# Varying a nanobody against a DUF1330 domain-containing protein

Target, a DUF1330 domain-containing protein from Actinomycetes: MNIDEREALVLCCLLWAAPGHADDLSDYEDRVLSLLGDHDGAVVHRAIADGEDGRPNEVQIYRFGSRDALESYLSDPRRTAMSEERDRVIARTQLFPIRLTSGGGAS

Starting nanobody: EVQLVESGGGLVQAGGSLRLSCAASGFLFLVADFGWYRQAPGKQRVVVASIHAFGSTYYPDSVKGRFTISRDNAKNTVYLQMNSLKPEDTAVYYCAKLEDHNSGEVDHWGQGTQVTVSS

Predicted starting complex, target first:
């Protein structure tokens, strides 16, 4: 039994657009993020930035109800059908688990 | 700590097949990107396959159609299926956890497994 498959997951995704593709990255992300609801997932926050000084163009935080839900999203054929577009508009991606705190930020 | 343990290397005749495995631990496998690299004696280590957490794959022309990378998220294992092997495929093969699939930067290397293809 894999107990971790039943735990909710929170992920941070950092995205850097390919040169000249910041708007195209946002349009692509609009479409793939619309699939989250089919996989027990939701966007918690989505932040859009200017991508200056090596910083990402987008920071996205999303939650999935389980590891199985995340795996279902990652393997969705509708996502893989857009992989050529993804490679064209996104230069770099970092995806990693995080933990959200209960509103305790100092600022 | 990140651990990548390769297995499945060995001696095989030209035209044969071999399947390499890479057991991964110490990180959330499901969101990670992986690659297989090889290094022949006196040569640079070069990518032969990579796979994104989102499922995209890449192969250089030298192995395209003969090699297949795959992942089993339930077993935290990455595979390289090598078919129609040639003597020039002889090398040490390394599993790699990629820092960034698009940039090709490697975060961690496995220890490597020897593949020898006899004529």
């Amino acid at each position: 039994m894999n107990i971790d498959e039943r735990e909710a997951l929170v992920l941070c995704c950092l995205l850097w657009a390919a040169p000249g593709h910041a708007d195209d990255l946002s349009d692509y992300e609009d479409r793939v993020l619309s699939l989250l609801g089919d996989h027990d997932g939701a966007v918690v926050h989505r932040a859009i930035a200017d991508g200056e000084d090596g910083r990402p163009n987008e920071v996205q935080i999303y939650r999935f109800g389980s590891r199985d839900a995340l795996e279902s999203y990652l393997s969705d054929p509708r996502r893989t059908a857009m992989s050529e577009e993804r490679d064209r508009v996104i230069a770099r991606t970092q995806l990693f688990p995080i933990r959200l705190t209960s509103g305790g930020g100092a600022s | 700590e990140v651990q990548l343990v390769e297995s499945g290397g060995g001696l095989v005749q030209a035209g044969g097949s071999l399947r390499l495995s890479c057991a991964a631990s110490g990180f959330l496998f499901l969101v990670a990107d992986f690659g297989w690299y090889r290094q022949a004696p006196g040569k640079q280590r070069v990518v032969v396959a990579s796979i994104h957490a989102f499922g995209s794959t890449y192969y250089p022309d030298s192995v395209k159609g003969r090699f297949t990378i795959s992942r089993d998220n339930a077993k935290n294992t990455v595979y390289l299926q090598m078919n129609s092997l040639k003597p020039e495929d002889t090398a040490v093969y390394y599993c790699a956890k990629l820092e960034d699939h698009n940039s090709g930067e490697v975060d961690h290397w496995g220890q490597g497994t020897q593949v020898t293809v006899s004529s």

Numbering runs sequentially along each chain, not by an antibody scheme. All structures and changes in binding were computed, not measured.

The target site combined hydrophobic strand residues (Leu11, Leu95, Pro97) and helix residues (Leu70, Leu74) with charged groups, including Arg79, Arg86 and Arg92. The nanobody met it mainly with Leu28, Leu30 and Val31 in CDR1, His52 and Phe54 in CDR2, and Asp100 and Asn102 in CDR3.

## Val31→Met

The binder's Val31 rested against target Leu11 and Leu95. Methionine here gave a far poorer predicted binder than the start, which remained the working design. The mutant could not be placed reliably, perhaps because the longer side chain did not fit.

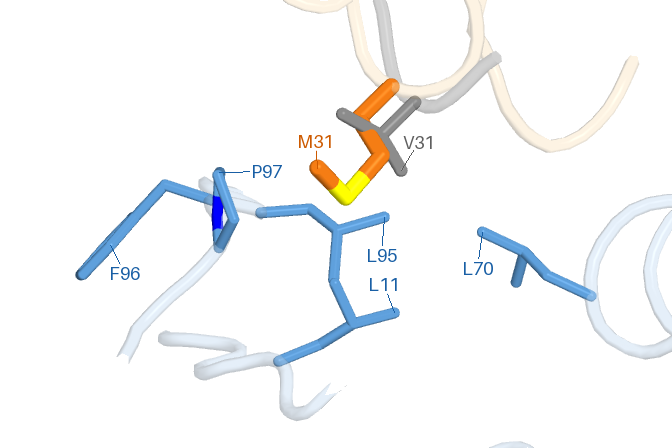
Val31→Met, with the old side chain gray, the new one orange, and target residues including Leu11 and Leu95 blue. In every panel, a dashed line is a polar contact in that particular model; the text follows the consensus of the predictions, so the two can differ.

## Val31→Lys

Lysine replaced the same valine beside the two target leucines. This too was a far poorer predicted binder. No dependable complex emerged, plausibly because lysine brought both length and charge to a nonpolar patch.

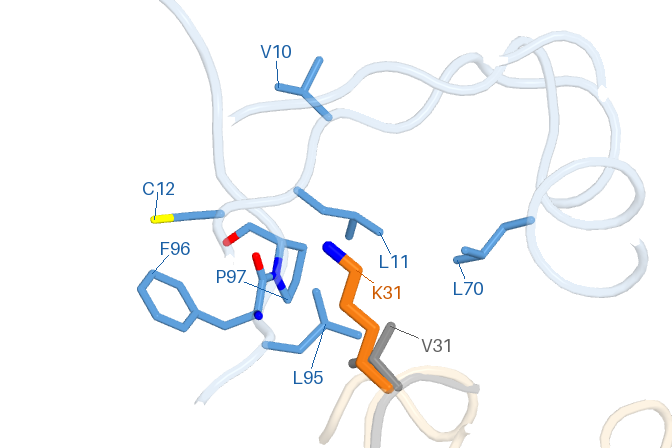
Val31→Lys, overlaid on the earlier pose, near target Leu11 and Leu95.

## Phe54→Tyr

Phe54, which contacted target Leu74, Arg79, Arg86 and Leu95, gained a hydroxyl group. The mutant was a comparable predicted binder and was not kept. Tyr54 lay against target Ser83 and Arg86 and hydrogen-bonded to Asp87, so polar gains may have offset the lost leucine contacts.

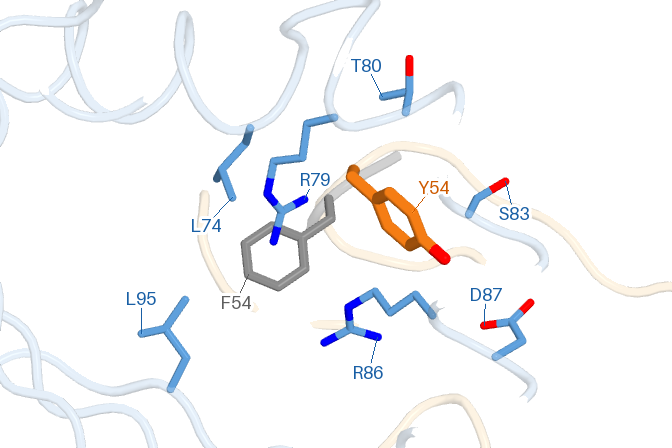
Phe54→Tyr with target Leu74, Ser83, Arg86 and Asp87.

## Asn102→Tyr

In CDR3, tyrosine replaced Asn102, which touched target Ala91. The result was neither a better nor a poorer predicted binder, and asparagine stayed. Tyr102 met target Ile90 and Ala91 and hydrogen-bonded to Asp87, while the binder's His52, Ser56 and Asp100 also gained hydrogen bonds. The contacts did not explain the lack of benefit.

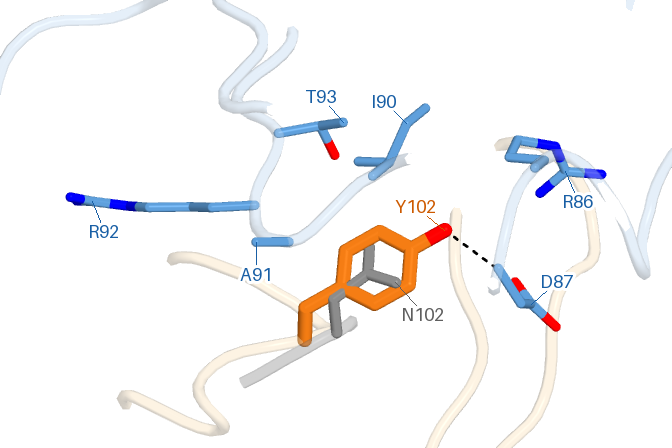
Asn102→Tyr with target Asp87, Ile90 and Ala91.

## Leu30→Asp + Val31→Met

These replacements altered Leu30, which lay against target Arg67, Leu70 and Glu71, and Val31, beside target Leu11 and Leu95. The pair made a far poorer predicted binder, with no reliable placement. Met31 alone had already been very damaging, so the effect of Asp30 could not be judged.

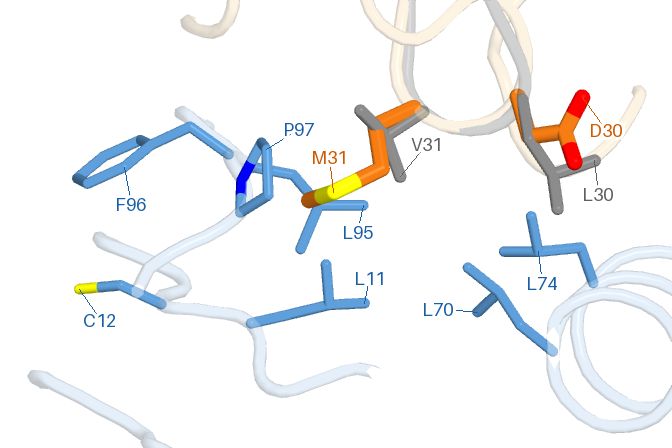
Leu30→Asp + Val31→Met, overlaid on the earlier pose, near target Leu11, Leu70 and Leu95.

## Asn102→Ser

Asn102, next to target Ala91, was shortened to serine. This better predicted binder became the working design. Ser102 contacted target Arg92, the binder's His52 and Phe54 reached target Thr93, and the Phe54 backbone hydrogen-bonded to target Arg79. The CDR3 replacement may thus have helped CDR2 settle against the site.

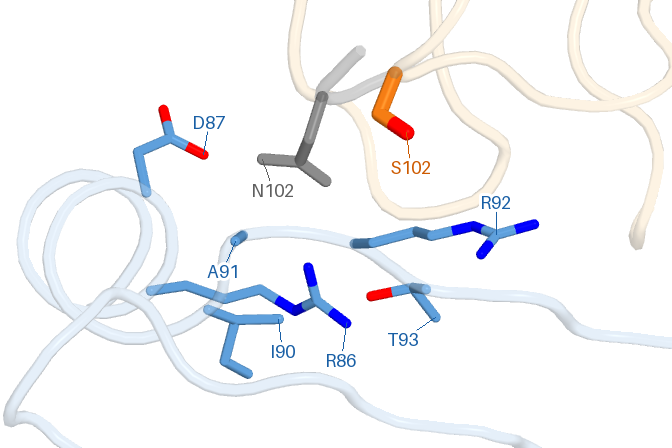
Asn102→Ser with target Ala91, Arg92 and Thr93.

## His52→Asn + Ser102→Gln

His52 had rested on target Thr93, and Ser102 on target Arg92. Replacing both produced a better predicted binder, and both replacements were carried forward. Gln102 kept the Arg92 contact, whereas Asn52 only grazed target Arg86. The contacts offered no clear reason for the gain, and neither replacement could be credited alone.

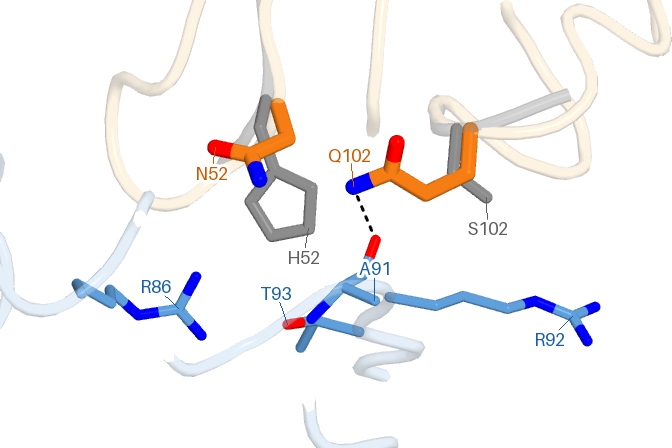
His52→Asn + Ser102→Gln with target Arg86, Arg92 and Thr93.

## Phe54→Trp + Asp100→Arg

Before these replacements, Phe54 touched target Leu74, Arg86, Thr93 and Leu95, and Asp100 formed a salt bridge with target Arg92. The mutant was a similar predicted binder and was set aside.

Trp54 reached target Cys13 and Tyr62 and hydrogen-bonded to Thr93 and, through its backbone, to Arg79 and Arg86. Arg100 lost the salt bridge and merely brushed target Gln94. A gain from the larger ring may have cancelled a loss from the charge reversal, although neither was tested separately.

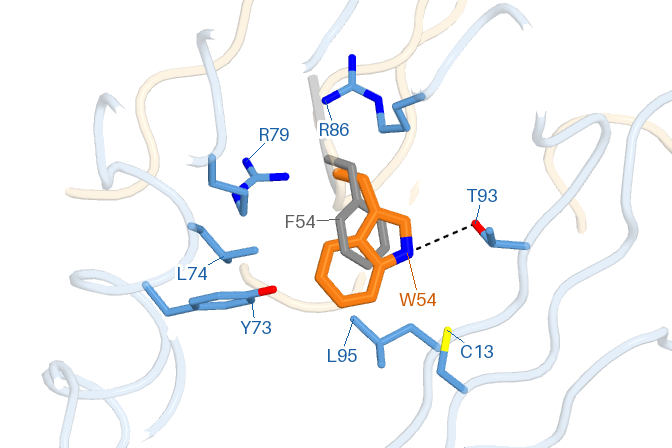
Phe54→Trp with target Cys13, Leu74, Thr93 and Leu95.

## Phe54→Arg + Glu99→Leu

Arginine replaced the ring lying among target Leu74, Arg86, Thr93 and Leu95, and leucine replaced Glu99, which had no lasting target contact. A far poorer predicted binder resulted. Arg54 sat close to target Arg79 and Arg86, suggesting repulsion between positive charges. The binder's Ser56 also lost its hydrogen bond to target Asp87, and Gln102 its contact with target Arg92.

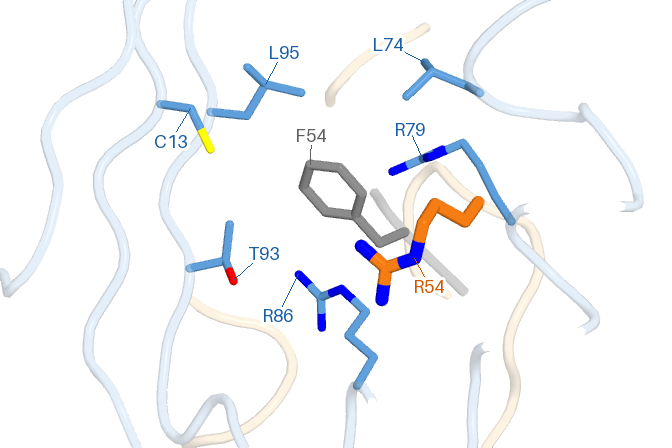
Phe54→Arg with target Arg79 and Arg86.

## Glu99→Leu

Glu99, without a steady partner on the target, was next replaced alone. The mutant was a better predicted binder and became the working design. Leu99 scarcely reached target Gln94, so direct contacts did not account for the gain. The result did point to Arg54 as the harmful member of the preceding pair.

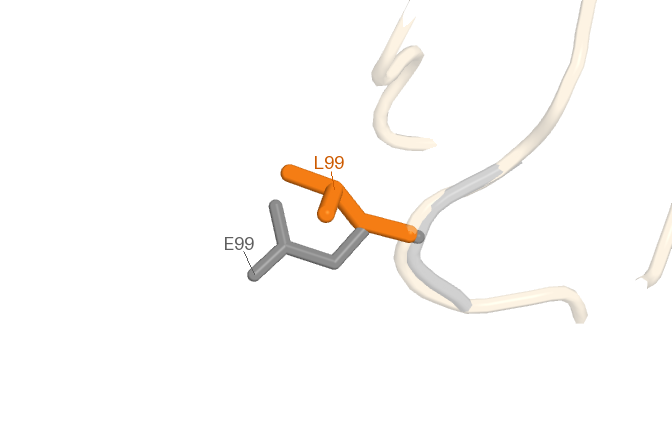
Glu99→Leu, with no target residue near enough to be drawn.

## Ala53→Val + Gln102→Asn

Ala53 had lightly touched target Leu74 and Leu95, while Gln102 leaned on target Arg92. With valine and asparagine in their places, the nanobody was a far poorer predicted binder. Val53 only skimmed Leu74, and Asn102 hydrogen-bonded to the backbone of target Ala91. The binder's Phe54 lost its links to target Cys13 and Arg79. Branching at position 53 may have disturbed the neighbouring ring, but the return to Asn102 could also have contributed.

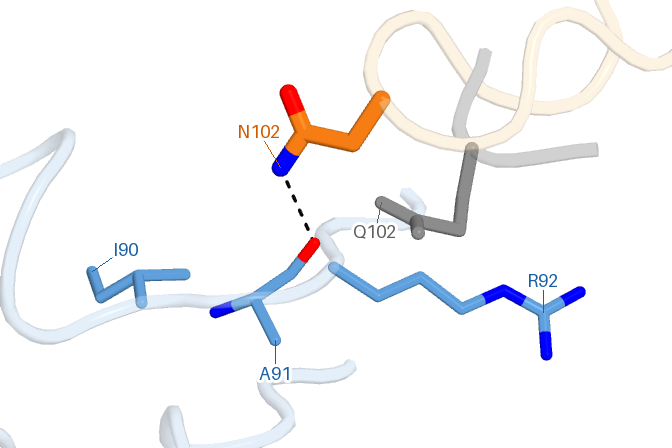
Gln102→Asn with target Ile90, Ala91 and Arg92.

## Leu28→Val + Phe54→Glu

Leu28 touched target Arg67, and Phe54 nestled among target Cys13, Leu74, Arg86, Thr93 and Leu95. Their joint replacement yielded a far poorer predicted binder with no trustworthy bound arrangement. Despite the nearby arginines, glutamate probably suited the ring's largely nonpolar surroundings badly, though Val28 may have shared the blame.

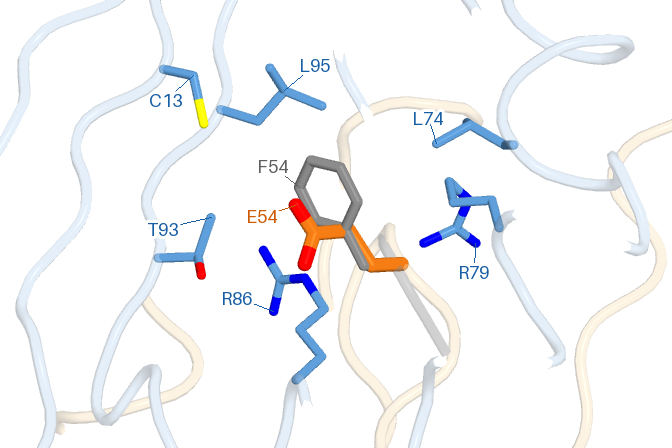
Phe54→Glu, overlaid on the earlier pose, near target Leu74, Arg86 and Leu95.

## Leu28→Met

Methionine replaced Leu28 beside target Arg67. As a predicted binder the mutant was about equal to the working design, so leucine stayed. Met28 kept that contact and added target Leu9 and Pro97, suggesting room for a flexible hydrophobic chain but little reward for extra reach.

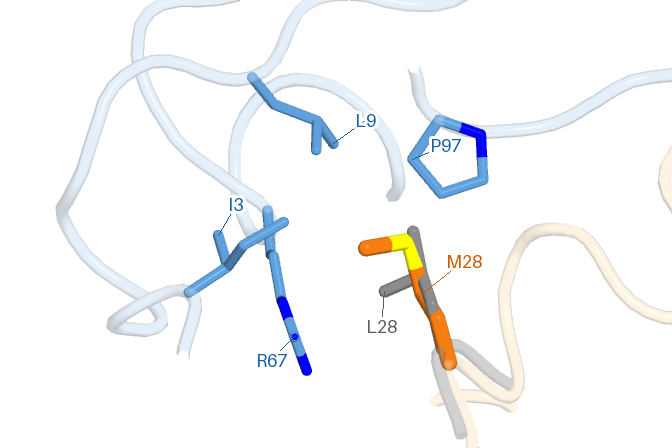
Leu28→Met with target Leu9, Arg67 and Pro97.

## Leu28→Tyr + Ser56→Asn

This mutant enlarged both Leu28, against target Arg67, and Ser56, hydrogen-bonded to target Asp87. It was a far poorer predicted binder. Asn56 preserved the hydrogen bond, but Tyr28 shifted to target Ile3 and Pro97, and Phe54 lost its links to target Cys13, Arg79 and Thr93. Either larger residue may have nudged the nanobody out of position.

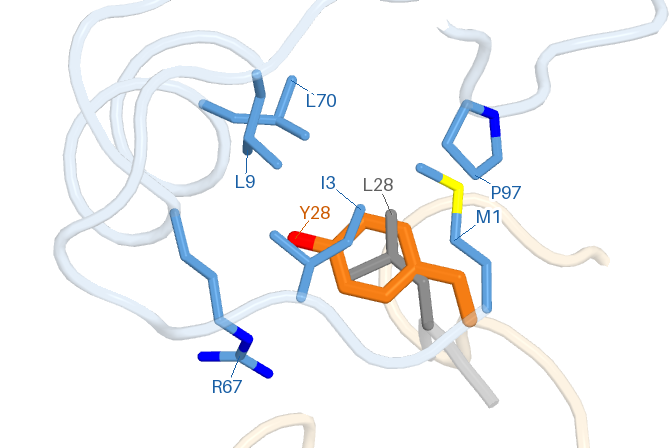
Leu28→Tyr with target Ile3, Arg67 and Pro97.

## Leu30→Ser

Serine replaced Leu30, which spanned target Arg67, Leu70, Glu71 and Leu74. The outcome was a roughly equivalent predicted binder, and leucine was retained. Ser30 touched and hydrogen-bonded to Glu71, which may have compensated for the lost packing.

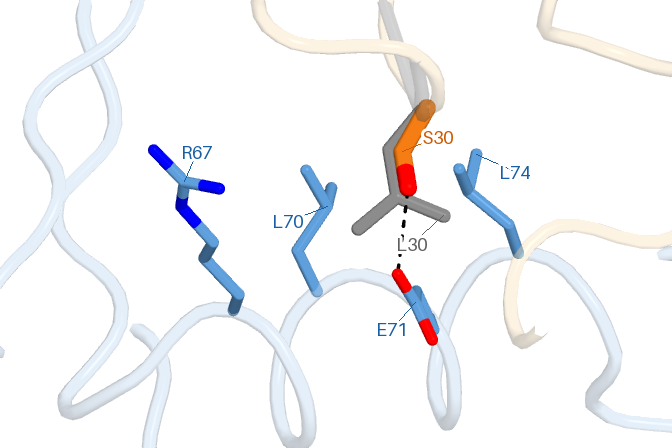
Leu30→Ser with target Arg67, Leu70, Glu71 and Leu74.

## Val31→Asn

Val31, still against target Leu11 and Leu95, was exchanged for a polar residue of similar size. The mutant was a far poorer predicted binder. Asn31 touched Leu95 and hydrogen-bonded to its backbone but lost Leu11. Even with new hydrogen bonds from CDR2, placing an amide on this hydrophobic patch apparently cost more than it returned.

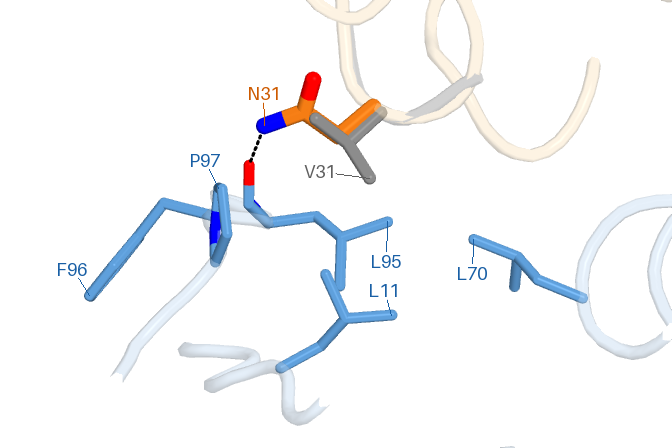
Val31→Asn with target Leu11 and Leu95.

## His52→Asn + Glu99→Leu + Asn102→Gln

The best design in the series carried these three replacements. It was a far better predicted binder than the start, and its interface was modelled with confidence.

Final nanobody: EVQLVESGGGLVQAGGSLRLSCAASGFLFLVADFGWYRQAPGKQRVVVASINAFGSTYYPDSVKGRFTISRDNAKNTVYLQMNSLKPEDTAVYYCAKLLDHQSGEVDHWGQGTQVTVSS

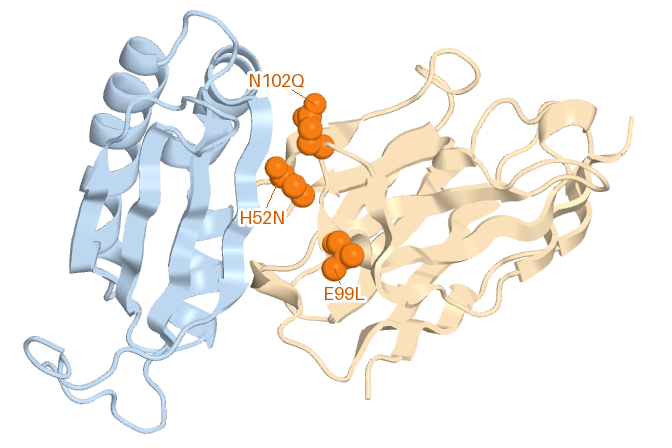
The final complex, with the target pale blue, the nanobody pale orange and side chains differing from the start as orange spheres.

The predictions favored two hydrophobic anchors on the binder. Position 31 needed a small nonpolar residue against target Leu11 and Leu95, where methionine, lysine and asparagine all fell far short of valine. Position 54 suited an aromatic ring, with phenylalanine lying against target Leu74 and Leu95 and tyrosine tolerated.

Around these anchors, the favored design paired Ser56 with target Asp87, and Asp100 and Gln102 with target Arg92. On the binder, leucine outperformed glutamate at 99, serine outperformed asparagine at 102, and Gln102 together with Asn52 did better still. Position 28 accepted leucine or methionine, and position 30 leucine or serine.

The predictions argued against length or polarity at 31, charge at 54, and the pairs Val53 with Asn102 and Tyr28 with Asn56. Extra contacts alone did not ensure a better predicted binder.